The starting design was a 94-residue helical minibinder, modelled with its second and third helices lying against helices of an HPt domain-containing protein from Methylosinus.

Target sequence: MSPEWRAELETFSKMSTDGRIAWCGRAILALTILARGTYLAGTDDVVDPPRLRRFNELTHRIAGRQAAIDMDEATIESFFALVGASTDELGVSAALLEQLRSCAGG

Starting binder sequence: MSRRSSRERRRRAREIKREILERLKRLEREVARELERRGDDDDDEDARELRLILRLLRDMIRIVRDADPDFIQFVSGLIYAFISFLLSIARRLR

Backbone model:
Amino acid sequence: MSPEWRAELETFSKMSTDGRIAWCGRAILALTILARGTYLAGTDDVVDPPRLRRFNELTHRIAGRQAAIDMDEATIESFFALVGASTDELGVSAALLEQLRSCAGG
Amino acid sequence: MSRRSSRERRRRAREIKREILERLKRLEREVARELERRGDDDDDEDARELRLILRLLRDMIRIVRDADPDFIQFVSGLIYAFISFLLSIARRLR
Repeated sequence: MSPEWRAELETFSKMSTDGRIAWCGRAILALTILARGTYLAGTDDVVDPPRLRRFNELTHRIAGRQAAIDMDEATIESFFALVGASTDELGVSAALLEQLRSCAGG
Repeated sequence: MSRRSSRERRRRAREIKREILERLKRLEREVARELERRGDDDDDEDARELRLILRLLRDMIRIVRDADPDFIQFVSGLIYAFISFLLSIARRLR
């Protein structure tokens, strides 16, 4: 897990339930916005290329996990390792972290 | 790709966007109704969560409403995960 994602994990672990809900919802919103850039970089006729299908598969696992709100420390670490690795594979890791940090500071 | 296949693909994308928008709006109405039932008690933690859920729903509705149907079809799995996530939280608060 990258140092940036470990720092985000530590921040998430200190959040209230409301904070964790906000984090998860905003992460999915940010991924939706970032997916537009990936979609446009392909072509208008490419509906479901392998990378974009992988994006949907990984983000569905990440974003749909209710357990992120009520997870113990080991499960939270596994969840963040998955999110970090998945978004690194898709090339959107730094952009997602920036979106999440920007909103927290703002 | 034939002209018929292109028309069918576009029609399917418009149907998926319409269905997703309907599901988002349905959940928005349910959360808004629950908030009205609870009133504006600032000390109610459940009401705070419902207000947060409502804000997230309204943001996604805006994104979906303004986007191309083909893009919405592309991200449909992500949006269904968003709906499932928020629905599970809203049901926990009942």

Along binder helix 2, R48 formed a salt bridge with target D18, while L52, L56, M60 and I63 followed a largely nonpolar strip from target I21 to I33. On binder helix 3, F71 and F74 met target Y39, L78 and F82 covered target I28, L31 and T32, and F85 and I89 reached target I21. All structures and binding effects described here were predicted by computation, not measured in a laboratory. Each candidate was made from the current lead, initially this design, and compared with it.

## Candidate 1: F74Y

F74Y was predicted to improve binding. On helix 3, the tyrosine kept the phenylalanine's contacts with target Y39, L52 and N56 and also reached V47 and P49. Binder L78 gained packing and a backbone hydrogen bond with target N56. The hydroxyl probably extended the side chain's reach without sacrificing aromatic packing. This candidate became the current lead.

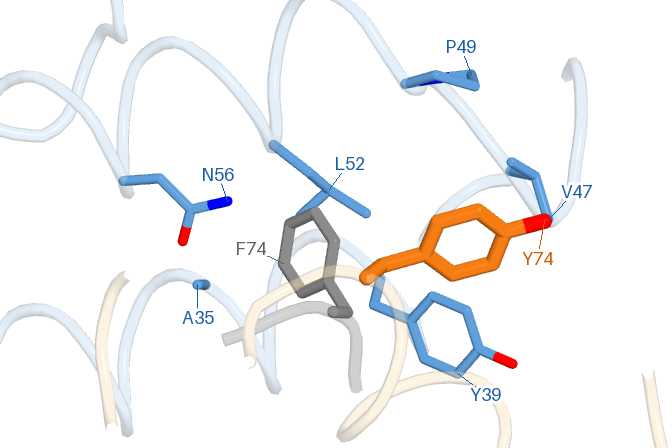
F74Y, with the old side chain in gray, the new one in orange and target residues, including Y39, V47, P49 and L52, in blue. Here and below, any dashes link polar atoms that lie close in one sampled model; the text goes by what most predictions agree on, which may be fewer bonds.

## Candidate 2: V75A and F82V

With V75A and F82V together, predicted binding was far weaker. In the lead, binder F82 rested on target I28 and L29, while binder V75 only grazed the target. The mutant could not be placed reliably. Shrinking both helix 3 residues may have removed needed nonpolar bulk, but their effects could not be separated.

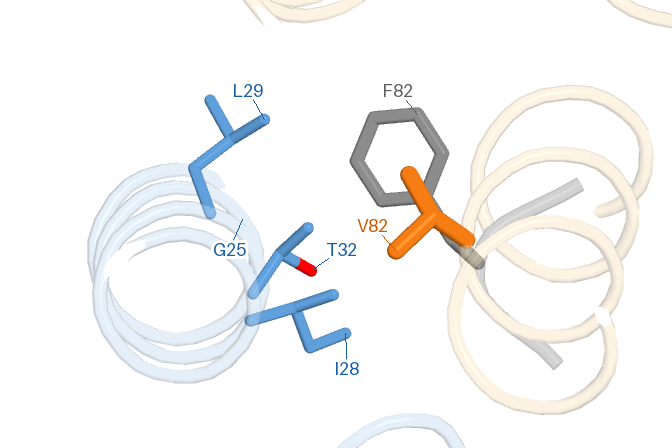
F82V near target G25, I28, L29 and T32.

## Candidate 3: D59N

D59N left predicted binding essentially unchanged. Both side chains lay against target L29 from helix 2, suggesting that the charge mattered little to this contact. The lead kept D59.

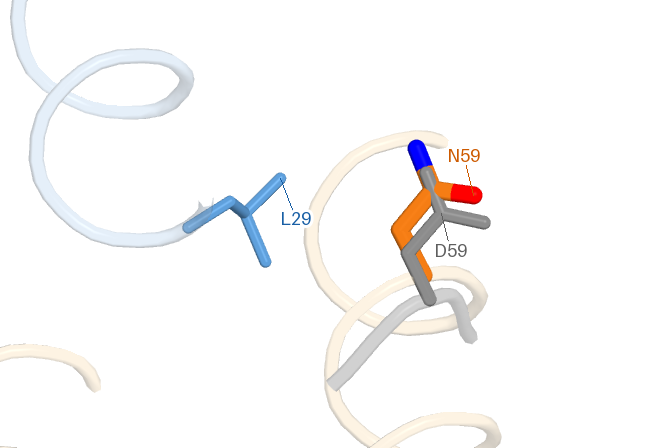
D59N beside target L29.

## Candidate 4: A81V

The A81V candidate was predicted to bind worse. Alanine on helix 3 had touched target H60, whereas valine met I28 and A63. Binder L52 lost its packing against target A22, as did binder L78 against target N56. The branched side chain may have been too bulky for helices this close.

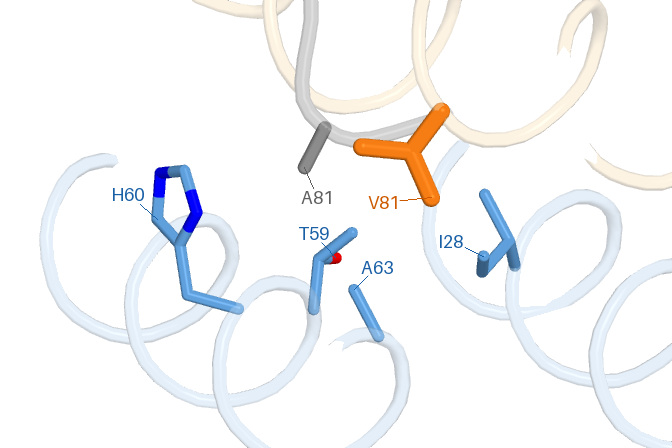
A81V among target I28, T59, H60 and A63.

## Candidate 5: G77H

G77H reduced predicted binding. The helix 3 glycine had skimmed target N56 and H60. Histidine made only marginal contact with H60, and binder A81 lost its packing there, so the ring probably disturbed the local fit and offered little in return.

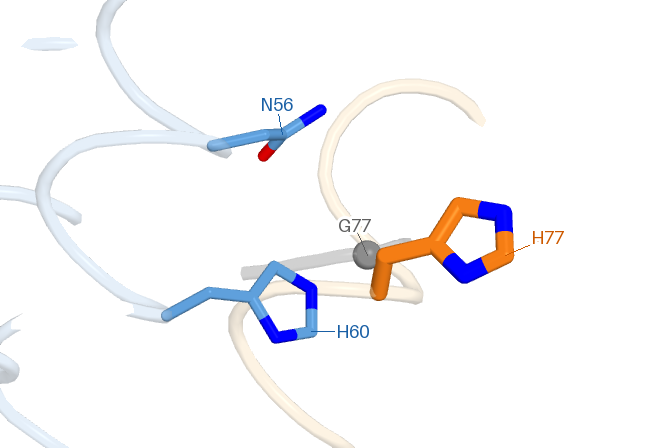
G77H near target N56 and H60.

## Candidate 6: F71K

F71K was predicted to impair binding severely. Early in helix 3, phenylalanine had covered target A35, R36 and Y39, but lysine met only L40. Contacts shifted elsewhere too, including the loss of a hydrogen bond from binder D68 to target Y39. A positive charge near target R36 was a plausible cause of the decline.

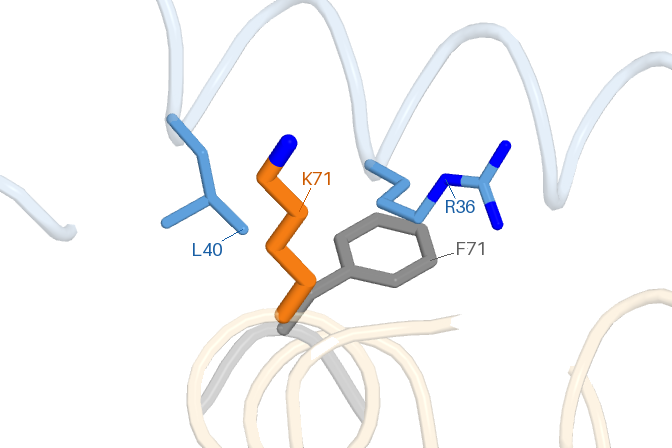
F71K near target R36 and L40, with the old binder laid onto the new pose.

## Candidate 7: L56H and D66N

The candidate carrying L56H and D66N was predicted to bind far worse. On helix 2, histidine kept leucine's contacts with target G25 and L29, and binder N66 turned a faint contact with target R36 into a backbone hydrogen bond. These contacts did not explain the loss. Burying a polar ring may have been costly, though neither mutation was tested alone.

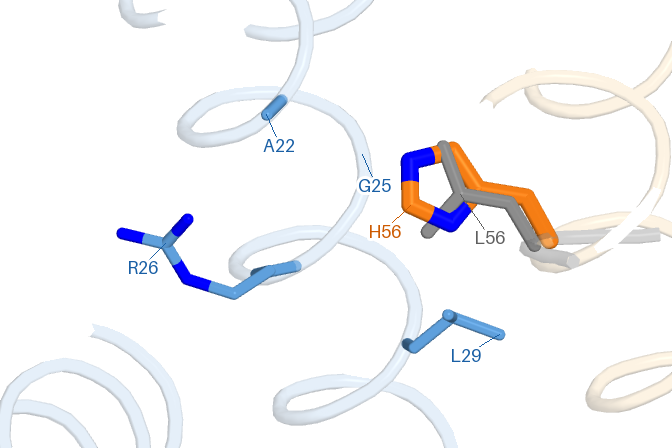
L56H facing target A22, G25, R26 and L29.

## Candidate 8: F82E

Predicted binding was greatly reduced by F82E. Phenylalanine had packed against target I28 and L29, and with glutamate no dependable arrangement of the complex emerged. A carboxylate on this nonpolar patch would probably have had to shed water without gaining a charged partner.

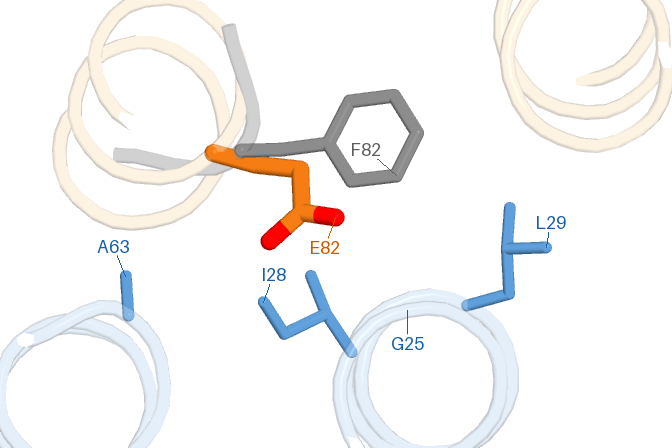
F82E near target G25, I28, L29 and A63, with the variant laid onto the earlier design's pose.

## Candidate 9: L56K

L56K made predicted binding much weaker. Leucine had sat over target G25 and L29, but the lysine variant's position on the target was uncertain. Glycine leaves a shallow hollow on a helix, and this one probably suited a nonpolar side chain better than a charged one.

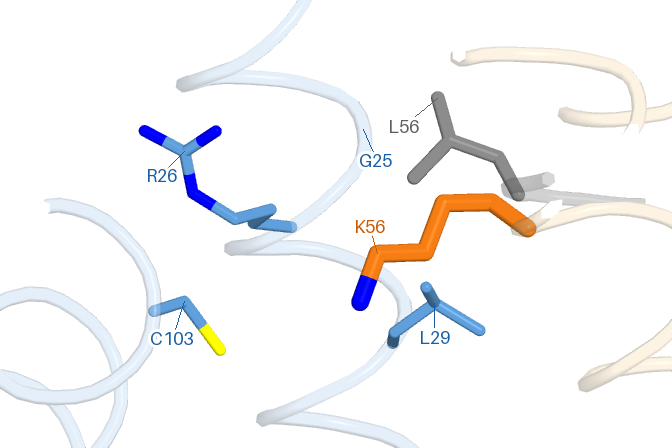
L56K near target G25, R26 and L29, with the variant superimposed on the earlier design's pose.

## Candidate 10: Y74D

Y74D was predicted to impair binding. Aspartate still touched target Y39 and L52 and formed a hydrogen bond with Y39, but gave up tyrosine's contacts with target V47, P49 and N56. Binder D68 also lost its hydrogen bond to target Y39. The short acid apparently could not replace the broad ring, and Y74 stayed.

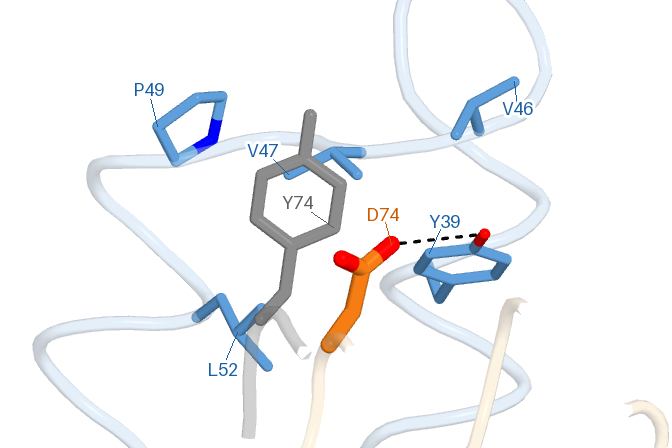
Y74D among target Y39, V47, P49 and L52.

## Candidate 11: E22R and I63F

Together, E22R and I63F gave stronger predicted binding. On helix 2, isoleucine had touched target I33, and phenylalanine covered T32 as well. Binder V75 and I79 also gained contact with target T32, and binder L78 with target L31, although hydrogen bonds to target Y39 and N56 were lost. Binder position 22, on helix 1, had no consistent target contact before or after. Fuller nonpolar packing around the ring was a plausible explanation, but no candidate isolated either mutation. Both were carried into the current lead.

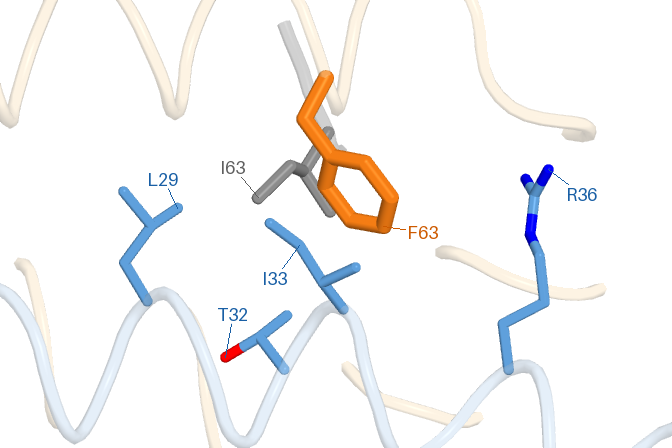
I63F beside target L29, T32, I33 and R36.

## Candidate 12: D59V and G77Q

Combining D59V with G77Q sharply reduced predicted binding. Valine packed against target L29, which aspartate had only brushed in this lead, while glutamine, like glycine, scarcely engaged target N56 and H60. Binder Y74 gained target V46, but binder F63 lost target T32 and binder L78 lost its backbone hydrogen bond to target N56. Crowding at position 77 would have been consistent with G77H, although either mutation could have been responsible.

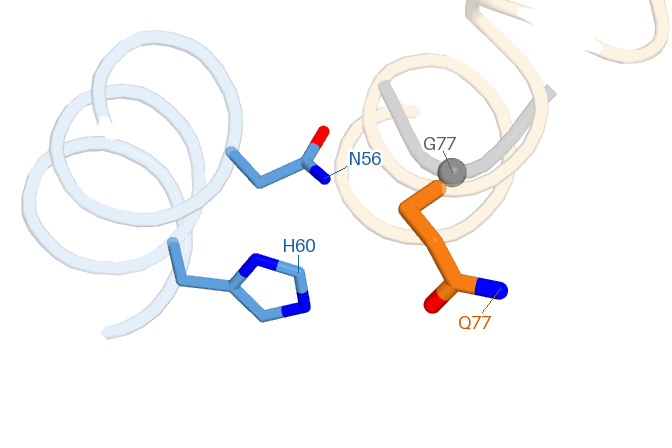
G77Q near target N56 and H60.

## Candidate 13: F82L

The F82L candidate was predicted to bind much worse. Leucine kept the contact with target I28 and added G25, but neighbouring binder L78 lost target L31, T32 and F55. Gains elsewhere, including a salt bridge from binder R92 to target D18, did not compensate. Nonpolar character alone seemed insufficient, perhaps because the ring's shape helped seat helix 3.

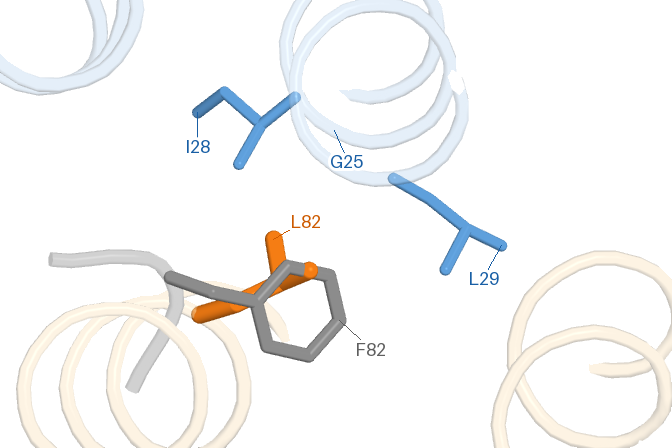
F82L facing target G25, I28 and L29.

## Candidate 14: L56F

Predicted binding was far weaker with L56F. In this lead, leucine lay on target G25 and R26. Phenylalanine met A22 instead, and binder I79 lost target T32. The ring was probably too large for the shallow site.

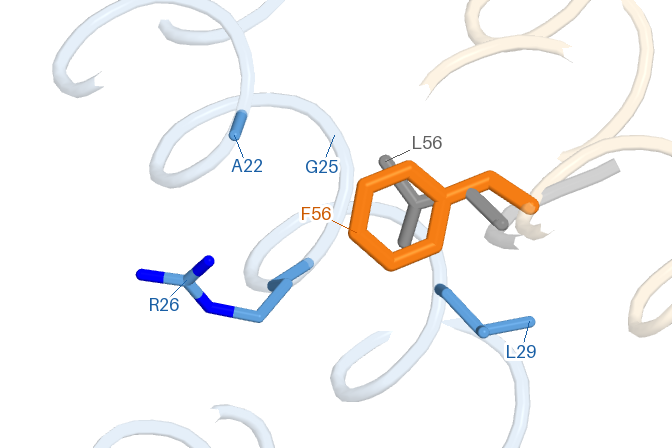
L56F near target A22, G25, R26 and L29.

## Candidate 15: F71E

F71E improved predicted binding. Glutamate gave up the ring's contact with target A35, but kept R36 and Y39, added L40 and formed a salt bridge with R36. Binder F63 and A67 also gained contact with target R36, and binder D70 formed a hydrogen bond with target Y39. Set beside F71K, this suggested that complementing the arginine's charge mattered more than keeping a ring. The mutation joined the current lead.

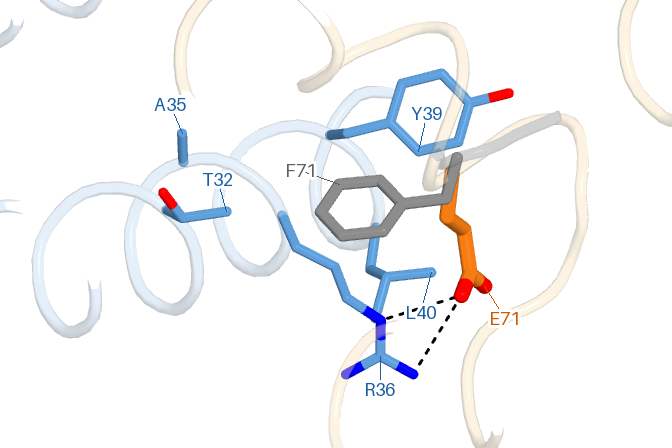
F71E among target A35, R36, Y39 and L40.

## Candidate 16: S88A

With S88A, predicted binding stayed about the same. Late in helix 3, alanine rested against target Q66, which serine had hardly reached. This small peripheral contact apparently added little, and S88 was retained.

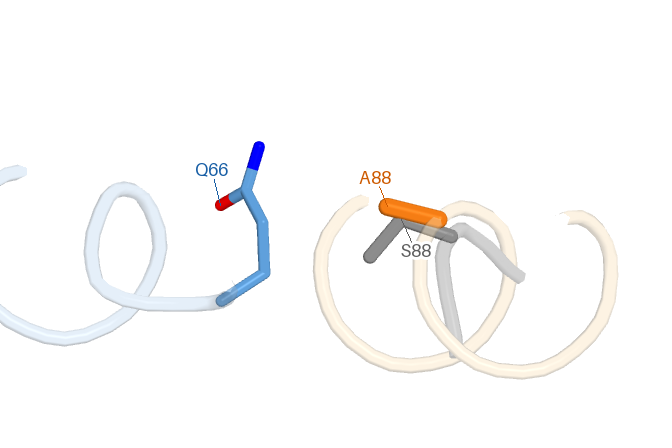
S88A beside target Q66.

## Candidate 17: E49R

E49R made no appreciable difference to predicted binding. On helix 2, arginine replaced a like-charge pairing with target D18 by a salt bridge and touched target I21. Elsewhere, contacts with target T38 and D44 appeared, while binder A67 lost target R36 and binder E71 lost target L40. The changes may have offset one another, or water may have screened the charges. The lead kept E49.

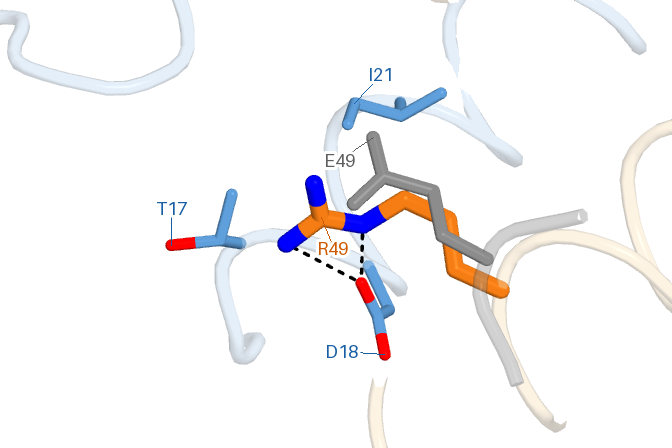
E49R near target T17, D18 and I21.

## Candidate 18: D70S

Predicted binding was effectively unchanged by D70S. At the start of helix 3, serine kept aspartate's hydrogen bond to target Y39 but not its packing, suggesting that either small polar residue could serve. The mutation was not carried forward.

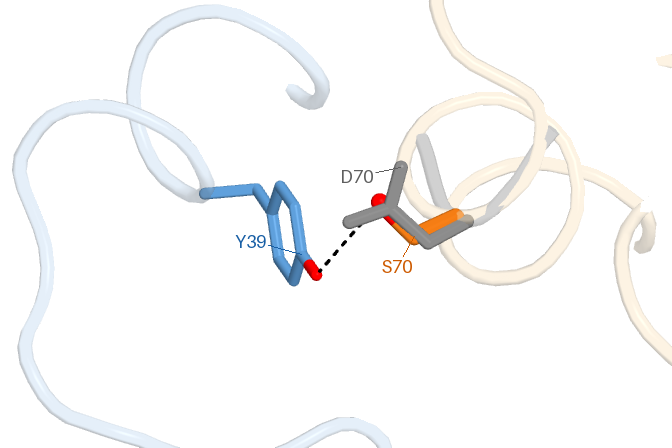
D70S beside target Y39.

## The final design and what the target favored

The best design was candidate 15, which carried E22R, I63F, F71E and F74Y and was predicted to bind far better than the starting design. Its interface was modelled with confidence.

Final binder sequence: MSRRSSRERRRRAREIKREILRRLKRLEREVARELERRGDDDDDEDARELRLILRLLRDMIRFVRDADPDEIQYVSGLIYAFISFLLSIARRLR

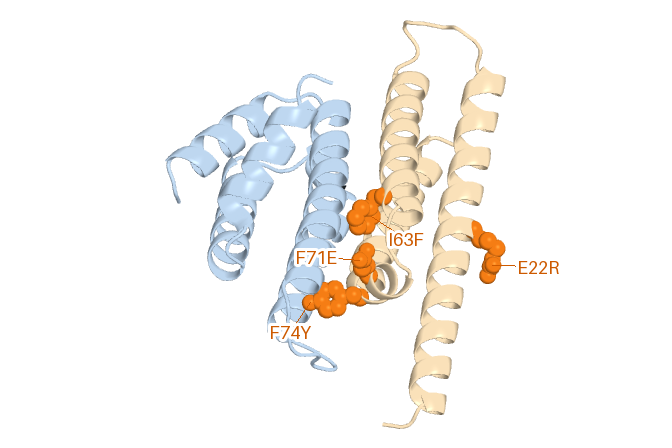
The whole final complex, with the target in pale blue, the binder in pale orange and the side chains that differ from the start as orange spheres.

The predictions favored a closely fitted nonpolar core, with binder L56 over target G25 and binder F82 against target I28. Even nonpolar replacements at these positions greatly weakened predicted binding. Binder L52, M60, L78, F85 and I89 extended this surface and binder R48 paired with target D18, although none of these was varied.

Toward target R36 and Y39, the predictions favored tyrosine at binder position 74 and glutamate at 71. Phenylalanine at binder position 63, over target T32 and I33, was also favored, though tested only alongside E22R. Charge changes at binder positions 49, 59 and 70 made little difference on their own, as did alanine at 88.

The changes to avoid in the binder, according to these predictions, were charge or altered bulk at 56 and 82, a positive charge at 71, a short acid at 74, and larger side chains in place of G77 and A81, where the smallest residues appeared to let the helices sit close together.